User: Which surface of the target, a DUF4352 domain-containing protein from Streptomyces, does this nanobody cover?

Target: MRHTPAAATAVLLLAGLAACGTRADGGSTSASASPEPSISSSTPNTEPTETAPTVWAMGESWAFESTGQDNYQGDVAVLDYKQGIKSVVSASEESGTEGYEWAYIELKTCSITGTFIADWTPWSLAYTDGSRVDPSSTTYRDFPKPEYPGETTLTSGKCVRGKLVFAVPSDSRPDTVVYAPFGLDIPQEWTVPTTG

Starting nanobody: QVQLQESGGGLVQAGDSLRLSCAASGRSFRRYAVGWFRQAPGKEREFVAASAMKYYYADSVKGRFTISRNNAKNTVYLQMNSLKPEDTAVYYCVAGRSSGGKSPEDASSYQYWGQGTQVTVSS

Predicted starting complex, target first:
């Protein structure tokens, strides 16, 4: 029995290399290998534009790590958005602004490694007109449970999950939920569904 | 608006302890990062401590000062142990909205400032 391997024909397209005549130098530099010396073209080396997503769907997790001398890693997810929730105190009465109602986001935050604080401060709602709404400064006993904690220390492998309440205009929905903590560089956003 | 009122300052001797308190009125601390800055005579304001993603401390106070907060009482504290004459300053309670990309050590991160309380540490 003889096995005959299929010969793959490789087409070599090595023609068309214009030598720049710098062979005698033999130096390679990190500045540029080929087009640096006589570059008149606008940029043969386009910097990569690929970036990690900064806008997420509900339920998706974003993983982060500390910068500088700190040593923690975690993840966060916005799990849900609900608008028109009830309380014995209306959002209009509490805010002094007519046409407001209560809304919540449901959040989950975990430490992967190390220790950090989960709280309300980095969270807001963003609208298409550029306005932002911060979490309600007042809480009432009949707000949906469990409450996302106002401050809790997460140690490695621990999570918190809960609801964070906002007073919002009853005739609009926010575009995104924004997470923008001090000490992390890039704010992250979760798209609020148009229905729900 | 948040209104901040410090208390607990005074004159002490080197090695003593003090506990500063800051009460907020008008709005809860729960949606704000909180901290402490100080200004010694003839010097620029400097960062002391903050509660944000973690507890942050200036190098000069690490191990001696502890920030804490009680959200139910709408109060933030600075426990100051092993005080030194170099700790003499007016101490300011601060609160601010997180906007991302800013350090908790930067004064520009905080929109609300108390009136200050004097701490004097004699040799």
């Amino acid at each position: 029995m003889r096995h005959t391997p299929a010969a793959a024909t490789a087409v070599l397209l090595l023609a068309g290399l214009a030598a720049c005549g710098t062979r005698a130098d033999g130096g390679s530099t990190s500045a540029s290998a080929s087009p640096e010396p006589s570059i008149s073209s606008s940029t043969p080396n386009t910097e990569p534009t690929e970036t990690a997503p900064t806008v997420w769907a509900m339920g998706e997790s974003w993983a982060f790590e500390s910068t500088g001398q700190d040593n923690y890693q975690g993840d966060v997810a916005v799990l849900d958005y609900k608008q028109g929730i009830k309380s014995v105190v209306s959002a209009s009465e509490e805010s002094g602004t007519e046409g407001y109602e209560w809304a919540y986001i449901e959040l989950k935050t975990c430490s992967i490694t190390g220790t950090f604080i989960a709280d309300w401060t980095p969270w807001s709602l963003a609208y298409t007109d550029g306005s932002r709404v911060d979490p309600s400064s007042t809480t009432y006993r009949d707000f949906p449970k469990p409450e996302y904690p106002g401050e809790t220390t997460l140690t490695s492998g621990k999570c918190v999950r809960g609801k964070l309440v906002f007073a919002v205009p009853s005739d609009s929905r926010p575009d995104t939920v924004v997470y923008a903590p001090f000490g992390l560089d890039i704010p992250q956003e979760w798209t609020v569904p148009t229905t729900g | 608006q948040v209104q901040l009122q410090e208390s607990g300052g005074g004159l002490v001797q080197a090695g003593d302890s003090l506990r500063l308190s800051c009460a907020a009125s008008g709005r809860s601390f729960r949606r704000y990062a909180v901290g402490w800055f100080r200004q010694a005579p003839g010097k620029e304001r400097e960062f002391v401590a903050a509660s944000a993603m973690k507890y942050y401390y200036a190098d000069s106070v690490k191990g001696r000062f502890t920030i804490s907060r009680n959200n139910a009482k709408n109060t933030v504290y600075l426990q100051m142990n092993s005080l030194k004459p170099e700790d003499t300053a007016v101490y300011y309670c601060v609160a601010g909205r997180s906007s991302g990309g800013k350090s908790p050590e930067d004064a520009s991160s905080y929109q609300y400032w108390g009136q200050g309380t004097q701490v004097t540490v004699s040799s």

Expert: It covers a patch of loops and strands where nonpolar target residues, including Phe116, Trp120 and Phe182, lie among the acidic Asp70, Asp134 and Glu151. Numbering runs sequentially along each chain, without an antibody scheme. All structures and binding effects here are computed predictions, not measurements.

User: Each candidate is built on the incumbent, the best design so far. Does R30T make the binder stick better?

Expert: No, predicted binding is far worse. In CDR1, the binder's Arg30 lies against target Trp120 and forms a salt bridge with target Glu147. The variant cannot be placed reliably, so it is only an inference that threonine is too short to replace arginine here.

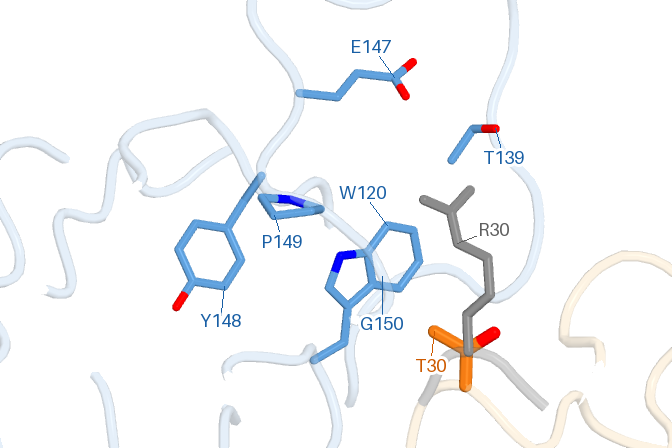
R30T near target Trp120 and Glu147, with the old side chain gray, the new one orange and target residues blue. Each close-up shows one of several predicted models, with close polar atoms joined by dashes; a bond that most other predictions lack is treated as absent in the text.

User: Estimate whether K54R with P104S improves, impairs or maintains binding.

Expert: The pair is predicted to impair it. Lys54 in CDR2 pairs with target Asp70, and Pro104 in CDR3 rests on target Phe182. Arginine keeps the charge, while serine gives up a rigid, nonpolar ring. With no dependable pose and both changed together, neither can be singled out.

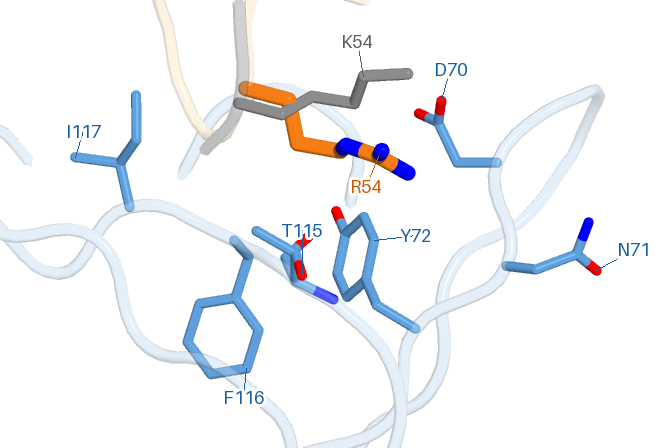
K54R beside target Asp70, Tyr72 and Phe116.

User: Does Y32H weaken or strengthen the binder's grip?

Expert: It weakens the modelled grip. Either side chain at this CDR1 position only grazes target Thr121, so the cause may be indirect. Binder Arg30 and Arg69 lose their salt bridges to target Glu147 and Glu151, although Arg30 gains contact with target Ser137 and binder Tyr56 hydrogen-bonds to target Asp70.

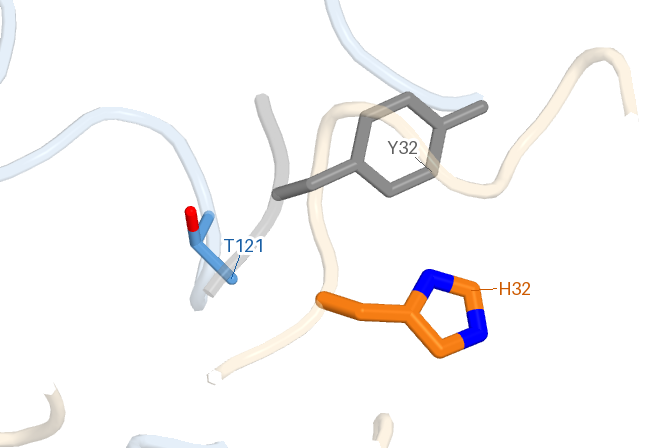
Y32H next to target Thr121.

User: Do R97K and S98I together weaken the interaction?

Expert: Yes, they are expected to weaken it. In CDR3, Arg97 forms a salt bridge with target Asp134, while Ser98 hydrogen-bonds to the target backbone at Ala180 and Phe182. Losing arginine's broad charged group or serine's hydroxyl could matter, but this candidate's placement is too uncertain to tell.

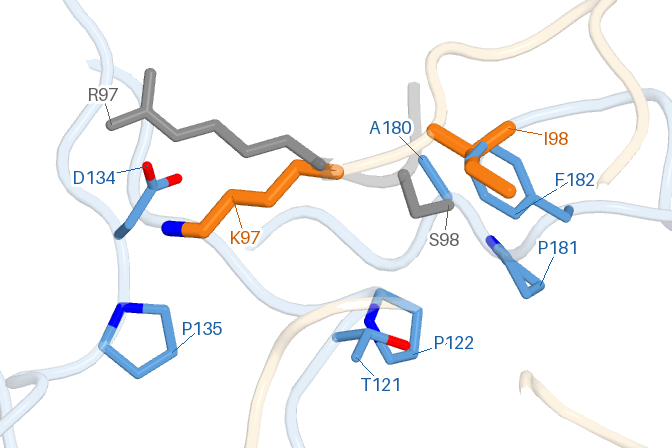
R97K and S98I laid onto the incumbent's pose, near target Asp134, Ala180 and Phe182.

User: Is A52G a gain-of-affinity substitution?

Expert: Yes, predicted affinity improves, and this candidate becomes the incumbent. Ala52 in CDR2 presses on target Phe182, whereas glycine only brushes it and Ile117. The neighboring binder Met53 gains a backbone hydrogen bond with Phe182 and contacts with target Gly183 and Leu184, suggesting that removing the methyl lets the loop settle closer. The gain comes despite binder Arg30 losing its salt bridge and binder Lys102 its backbone bond to Gly183.

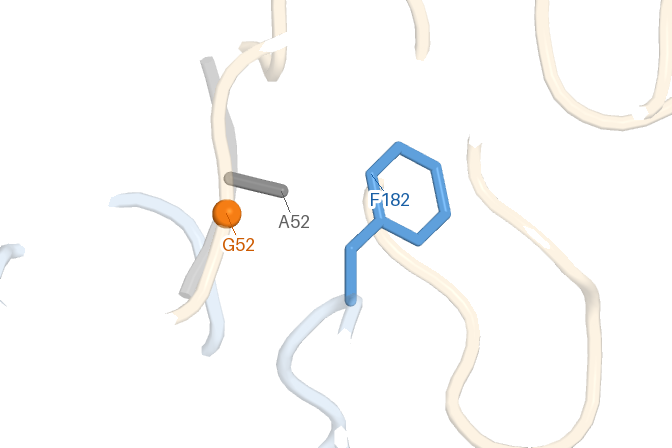
A52G at target Phe182, with the old binder laid onto the new pose.

User: With Gly52 carried forward, does Y55L make the binder stick better?

Expert: No, computed binding gets worse. Tyr55 in CDR2 leans on target Ile117 and hydrogen-bonds to target Glu151. Leucine preserves the nonpolar contact but has no hydroxyl for that bond, which probably explains the loss.

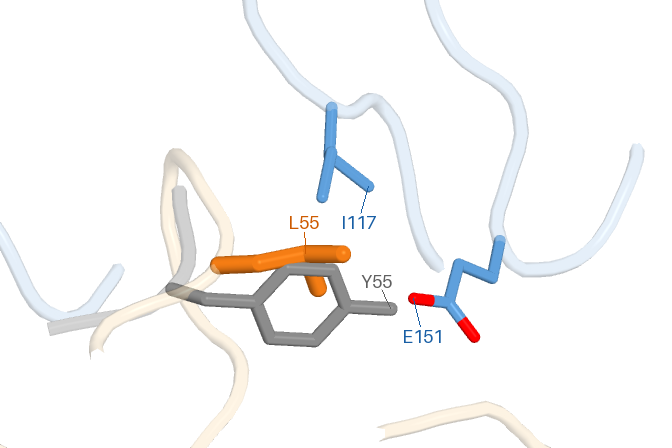
Y55L beside target Ile117 and Glu151.

User: Would you expect G101D to improve, impair or maintain binding?

Expert: I expect it to maintain binding, so the incumbent stays. Gly101 in CDR3 makes backbone hydrogen bonds with target Leu184 and Asp185, while aspartate hardly reaches Asp185. The contacts do not explain why losing those bonds costs so little.

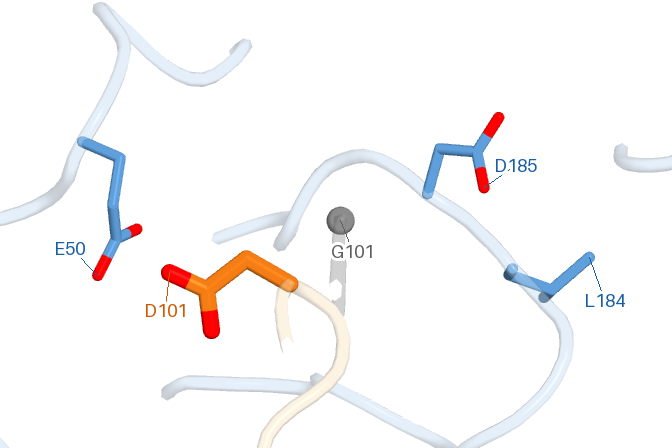
G101D near target Leu184 and Asp185.

User: Does R27N with S98K weaken or strengthen the grip?

Expert: The pair weakens it in the prediction. Arg27 in CDR1 has a salt bridge to target Glu94, and asparagine finds no lasting partner. At binder position 98, lysine trades serine's bonds to the target's Ala180 and Phe182 backbone for one to the Thr121 backbone, lying along Thr121, Pro122 and Phe182. Binder Arg30 regains its salt bridge, and either substitution could account for the net loss.

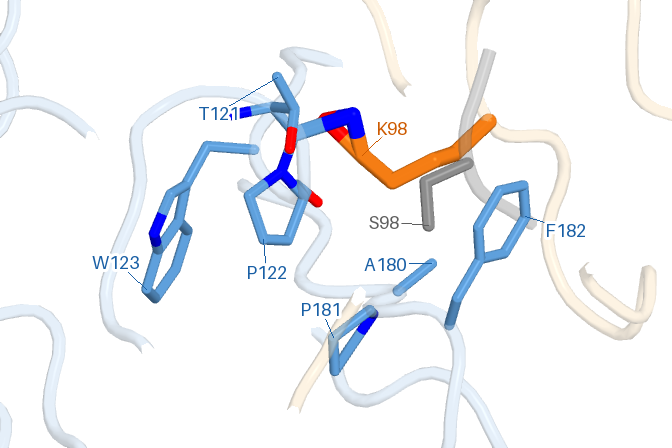
S98K among target Thr121, Pro122, Ala180 and Phe182.

User: Does combining R30F and Y112I weaken the interaction?

Expert: Yes, the modelled interaction weakens. Phenylalanine keeps the contact with target Trp120 and adds Ser137, while the binder's framework Arg69 stops resting against target Glu151. Position 112 in CDR3 has no persistent target contact before or after. The cost might lie in the lost charge or in altered support for CDR3.

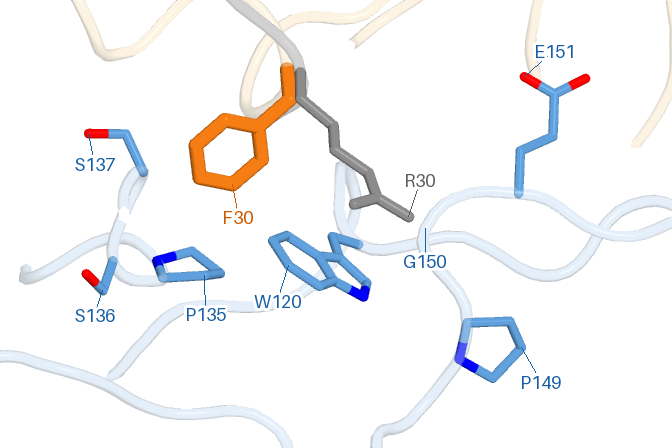
R30F near target Trp120 and Ser137.

User: Is S99T a gain-of-affinity substitution?

Expert: No, predicted affinity is about the same, and it is not kept. Ser99 in CDR3 only skims target Ala180 and Phe182, and threonine makes no stable contact, so there seems little to lose. Binder Arg31 drops its bond to the target's Pro135 backbone without evident cost.

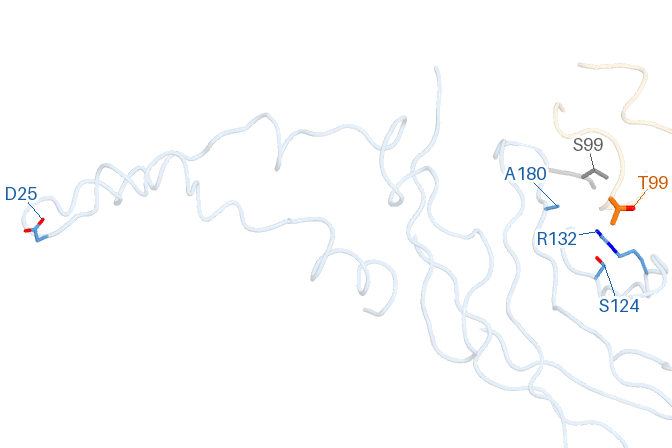
S99T near target Ser124, Arg132 and Ala180.

User: Does Y32N help the binder stick?

Expert: No, computed binding stays roughly where it is, and Tyr32 remains. Asparagine, like tyrosine, scarcely meets target Thr121. Binder Arg31 gains contact with target Trp120 and Ser136, including a hydrogen bond to the latter's backbone, yet these additions bring no clear benefit.

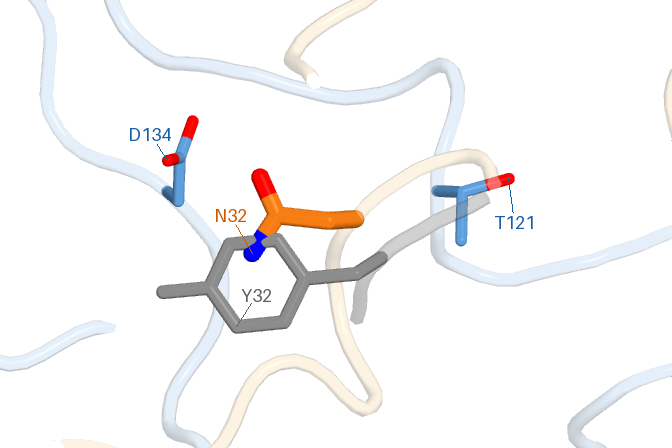
Y32N near target Thr121 and Asp134.

User: Estimate whether S99R improves, impairs or maintains binding.

Expert: It is predicted to improve binding, and joins A52G in the incumbent. Where serine hardly engages the target, arginine reaches target Asp134 and forms a salt bridge. It also approaches the positive target Arg132, but the attraction apparently outweighs that repulsion.

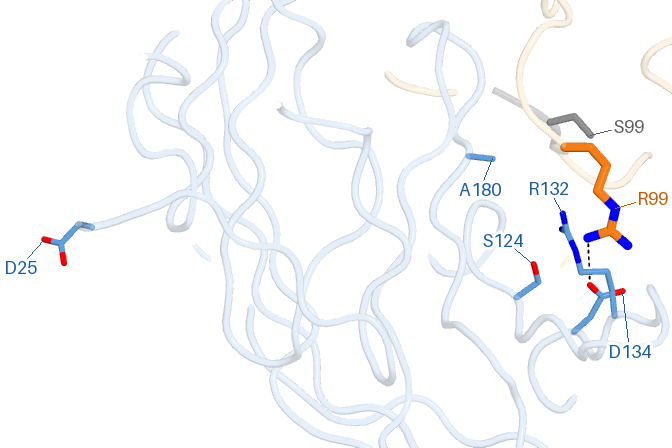
S99R beside target Arg132 and Asp134.

User: Do Y55K and G101L weaken or strengthen that incumbent's grip?

Expert: They greatly weaken the predicted grip. Lysine still touches target Ile117 but, despite its charge, loses tyrosine's hold on target Glu151. Leucine forfeits glycine's backbone bond to target Asp185. Binder Met53 and Ser98 also lose hydrogen bonds to target Phe182, though binder Arg69 gains a salt bridge with Glu151. The disturbance appears to spread, and neither substitution can be blamed alone.

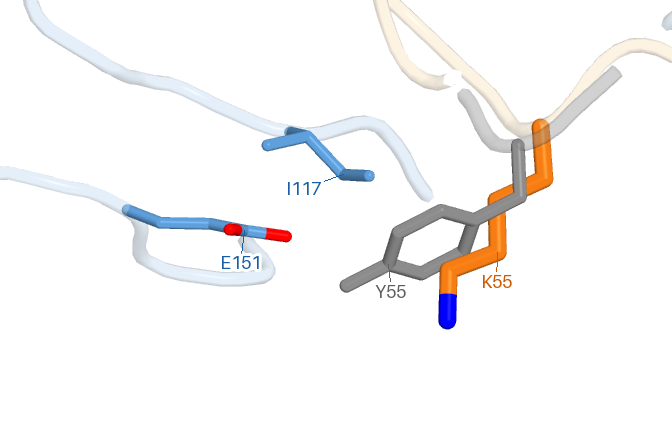
Y55K beside target Ile117 and Glu151.

User: Does M53Y with R97K weaken the interaction?

Expert: Yes, the computed interaction is far weaker. Binder Met53 sits among target Phe64, Tyr72 and Phe116. Tyrosine retains most of its contacts and hydrogen-bonds to Tyr72, but loses Phe64. Binder Lys97 keeps the salt bridge to target Asp134 without arginine's close packing. A rigid ring may fit poorly, or lysine may be an inadequate replacement, but the effects cannot be separated.

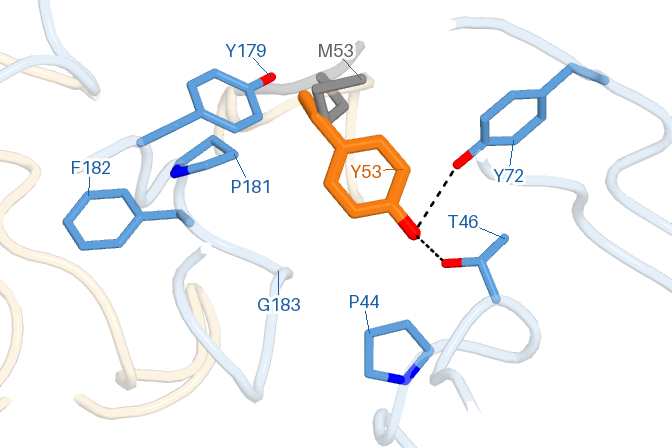
M53Y near target Tyr72, Pro181 and Phe182.

User: Is G52M a gain-of-affinity substitution?

Expert: No, it sharply reduces predicted affinity. Binder Gly52 sits lightly against target Ile117 and Phe182, and methionine yields no trustworthy pose. Since glycine also outperforms alanine, there is probably little room for a side chain.

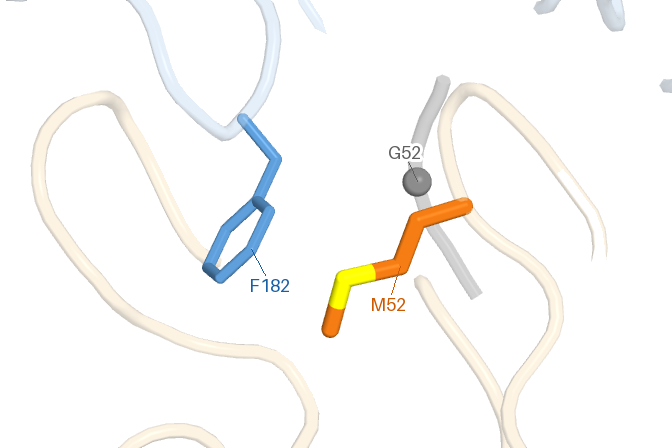
G52M next to target Phe182.

User: Do M53I and K54V make the binder stick better?

Expert: Yes, modelled binding improves, and both are kept. Isoleucine holds on to target Phe64, Tyr72 and Phe116 and the backbone bond with Ile117, while giving up methionine's contacts from Pro181 to Leu184. Valine exchanges lysine's salt bridge with target Asp70 for contact with Tyr72 and Phe116. Compact, branched side chains plausibly suit this aromatic patch, though the credit belongs to the pair.

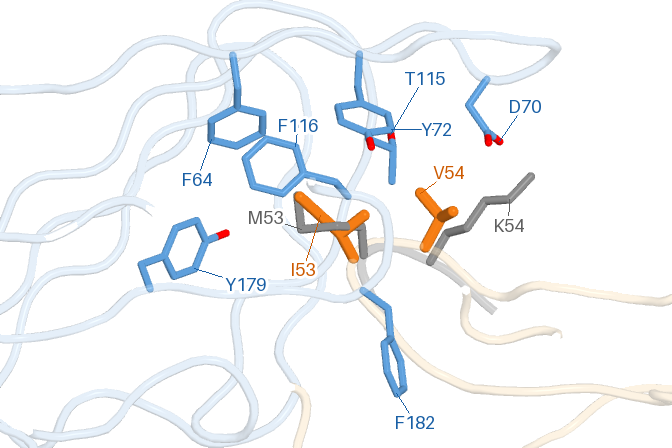
M53I and K54V among target Phe64, Asp70, Tyr72 and Phe116.

User: Which design comes out best overall?

Expert: The one carrying A52G, M53I, K54V and S99R. It is predicted to bind far better than the starting nanobody, with a confidently modelled interface.

Final nanobody: QVQLQESGGGLVQAGDSLRLSCAASGRSFRRYAVGWFRQAPGKEREFVAASGIVYYYADSVKGRFTISRNNAKNTVYLQMNSLKPEDTAVYYCVAGRSRGGKSPEDASSYQYWGQGTQVTVSS

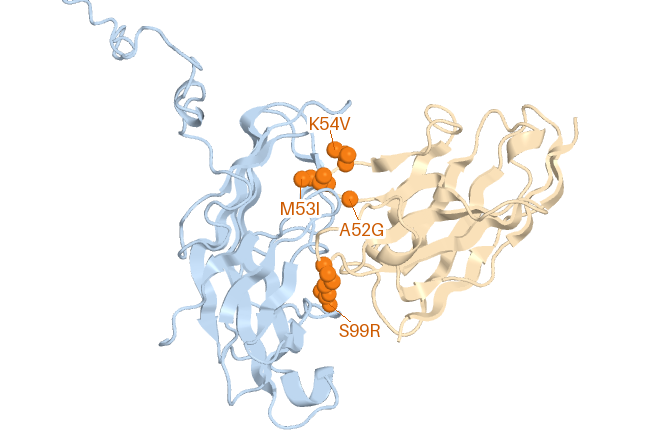
The whole final complex, with the target pale blue, the binder pale orange and side chains that differ from the start as orange spheres.

User: What does this target want from a binder?

Expert: The predictions favor glycine at binder position 52, followed by branched nonpolar residues at 53 and 54 against the target's aromatic patch of Phe64, Tyr72 and Phe116. Target Phe182 is covered by binder Ala33, Ser98, Pro104, Ser109 and Tyr110.

Around those contacts, they favor partners for the target's acids: binder Arg97 and Arg99 for Asp134, and binder Tyr55 and Arg69 for Glu151. They also favor keeping binder Arg30 against target Trp120 and a small hydrogen-bonding residue at 98, although the evidence for 97 and 98 comes only from paired substitutions.

They argue against bulk at binder position 52, a short side chain at 30, histidine at 32 and replacing the tyrosine at 55. More tentatively, they disfavor an aromatic ring at 53 and larger residues at 98.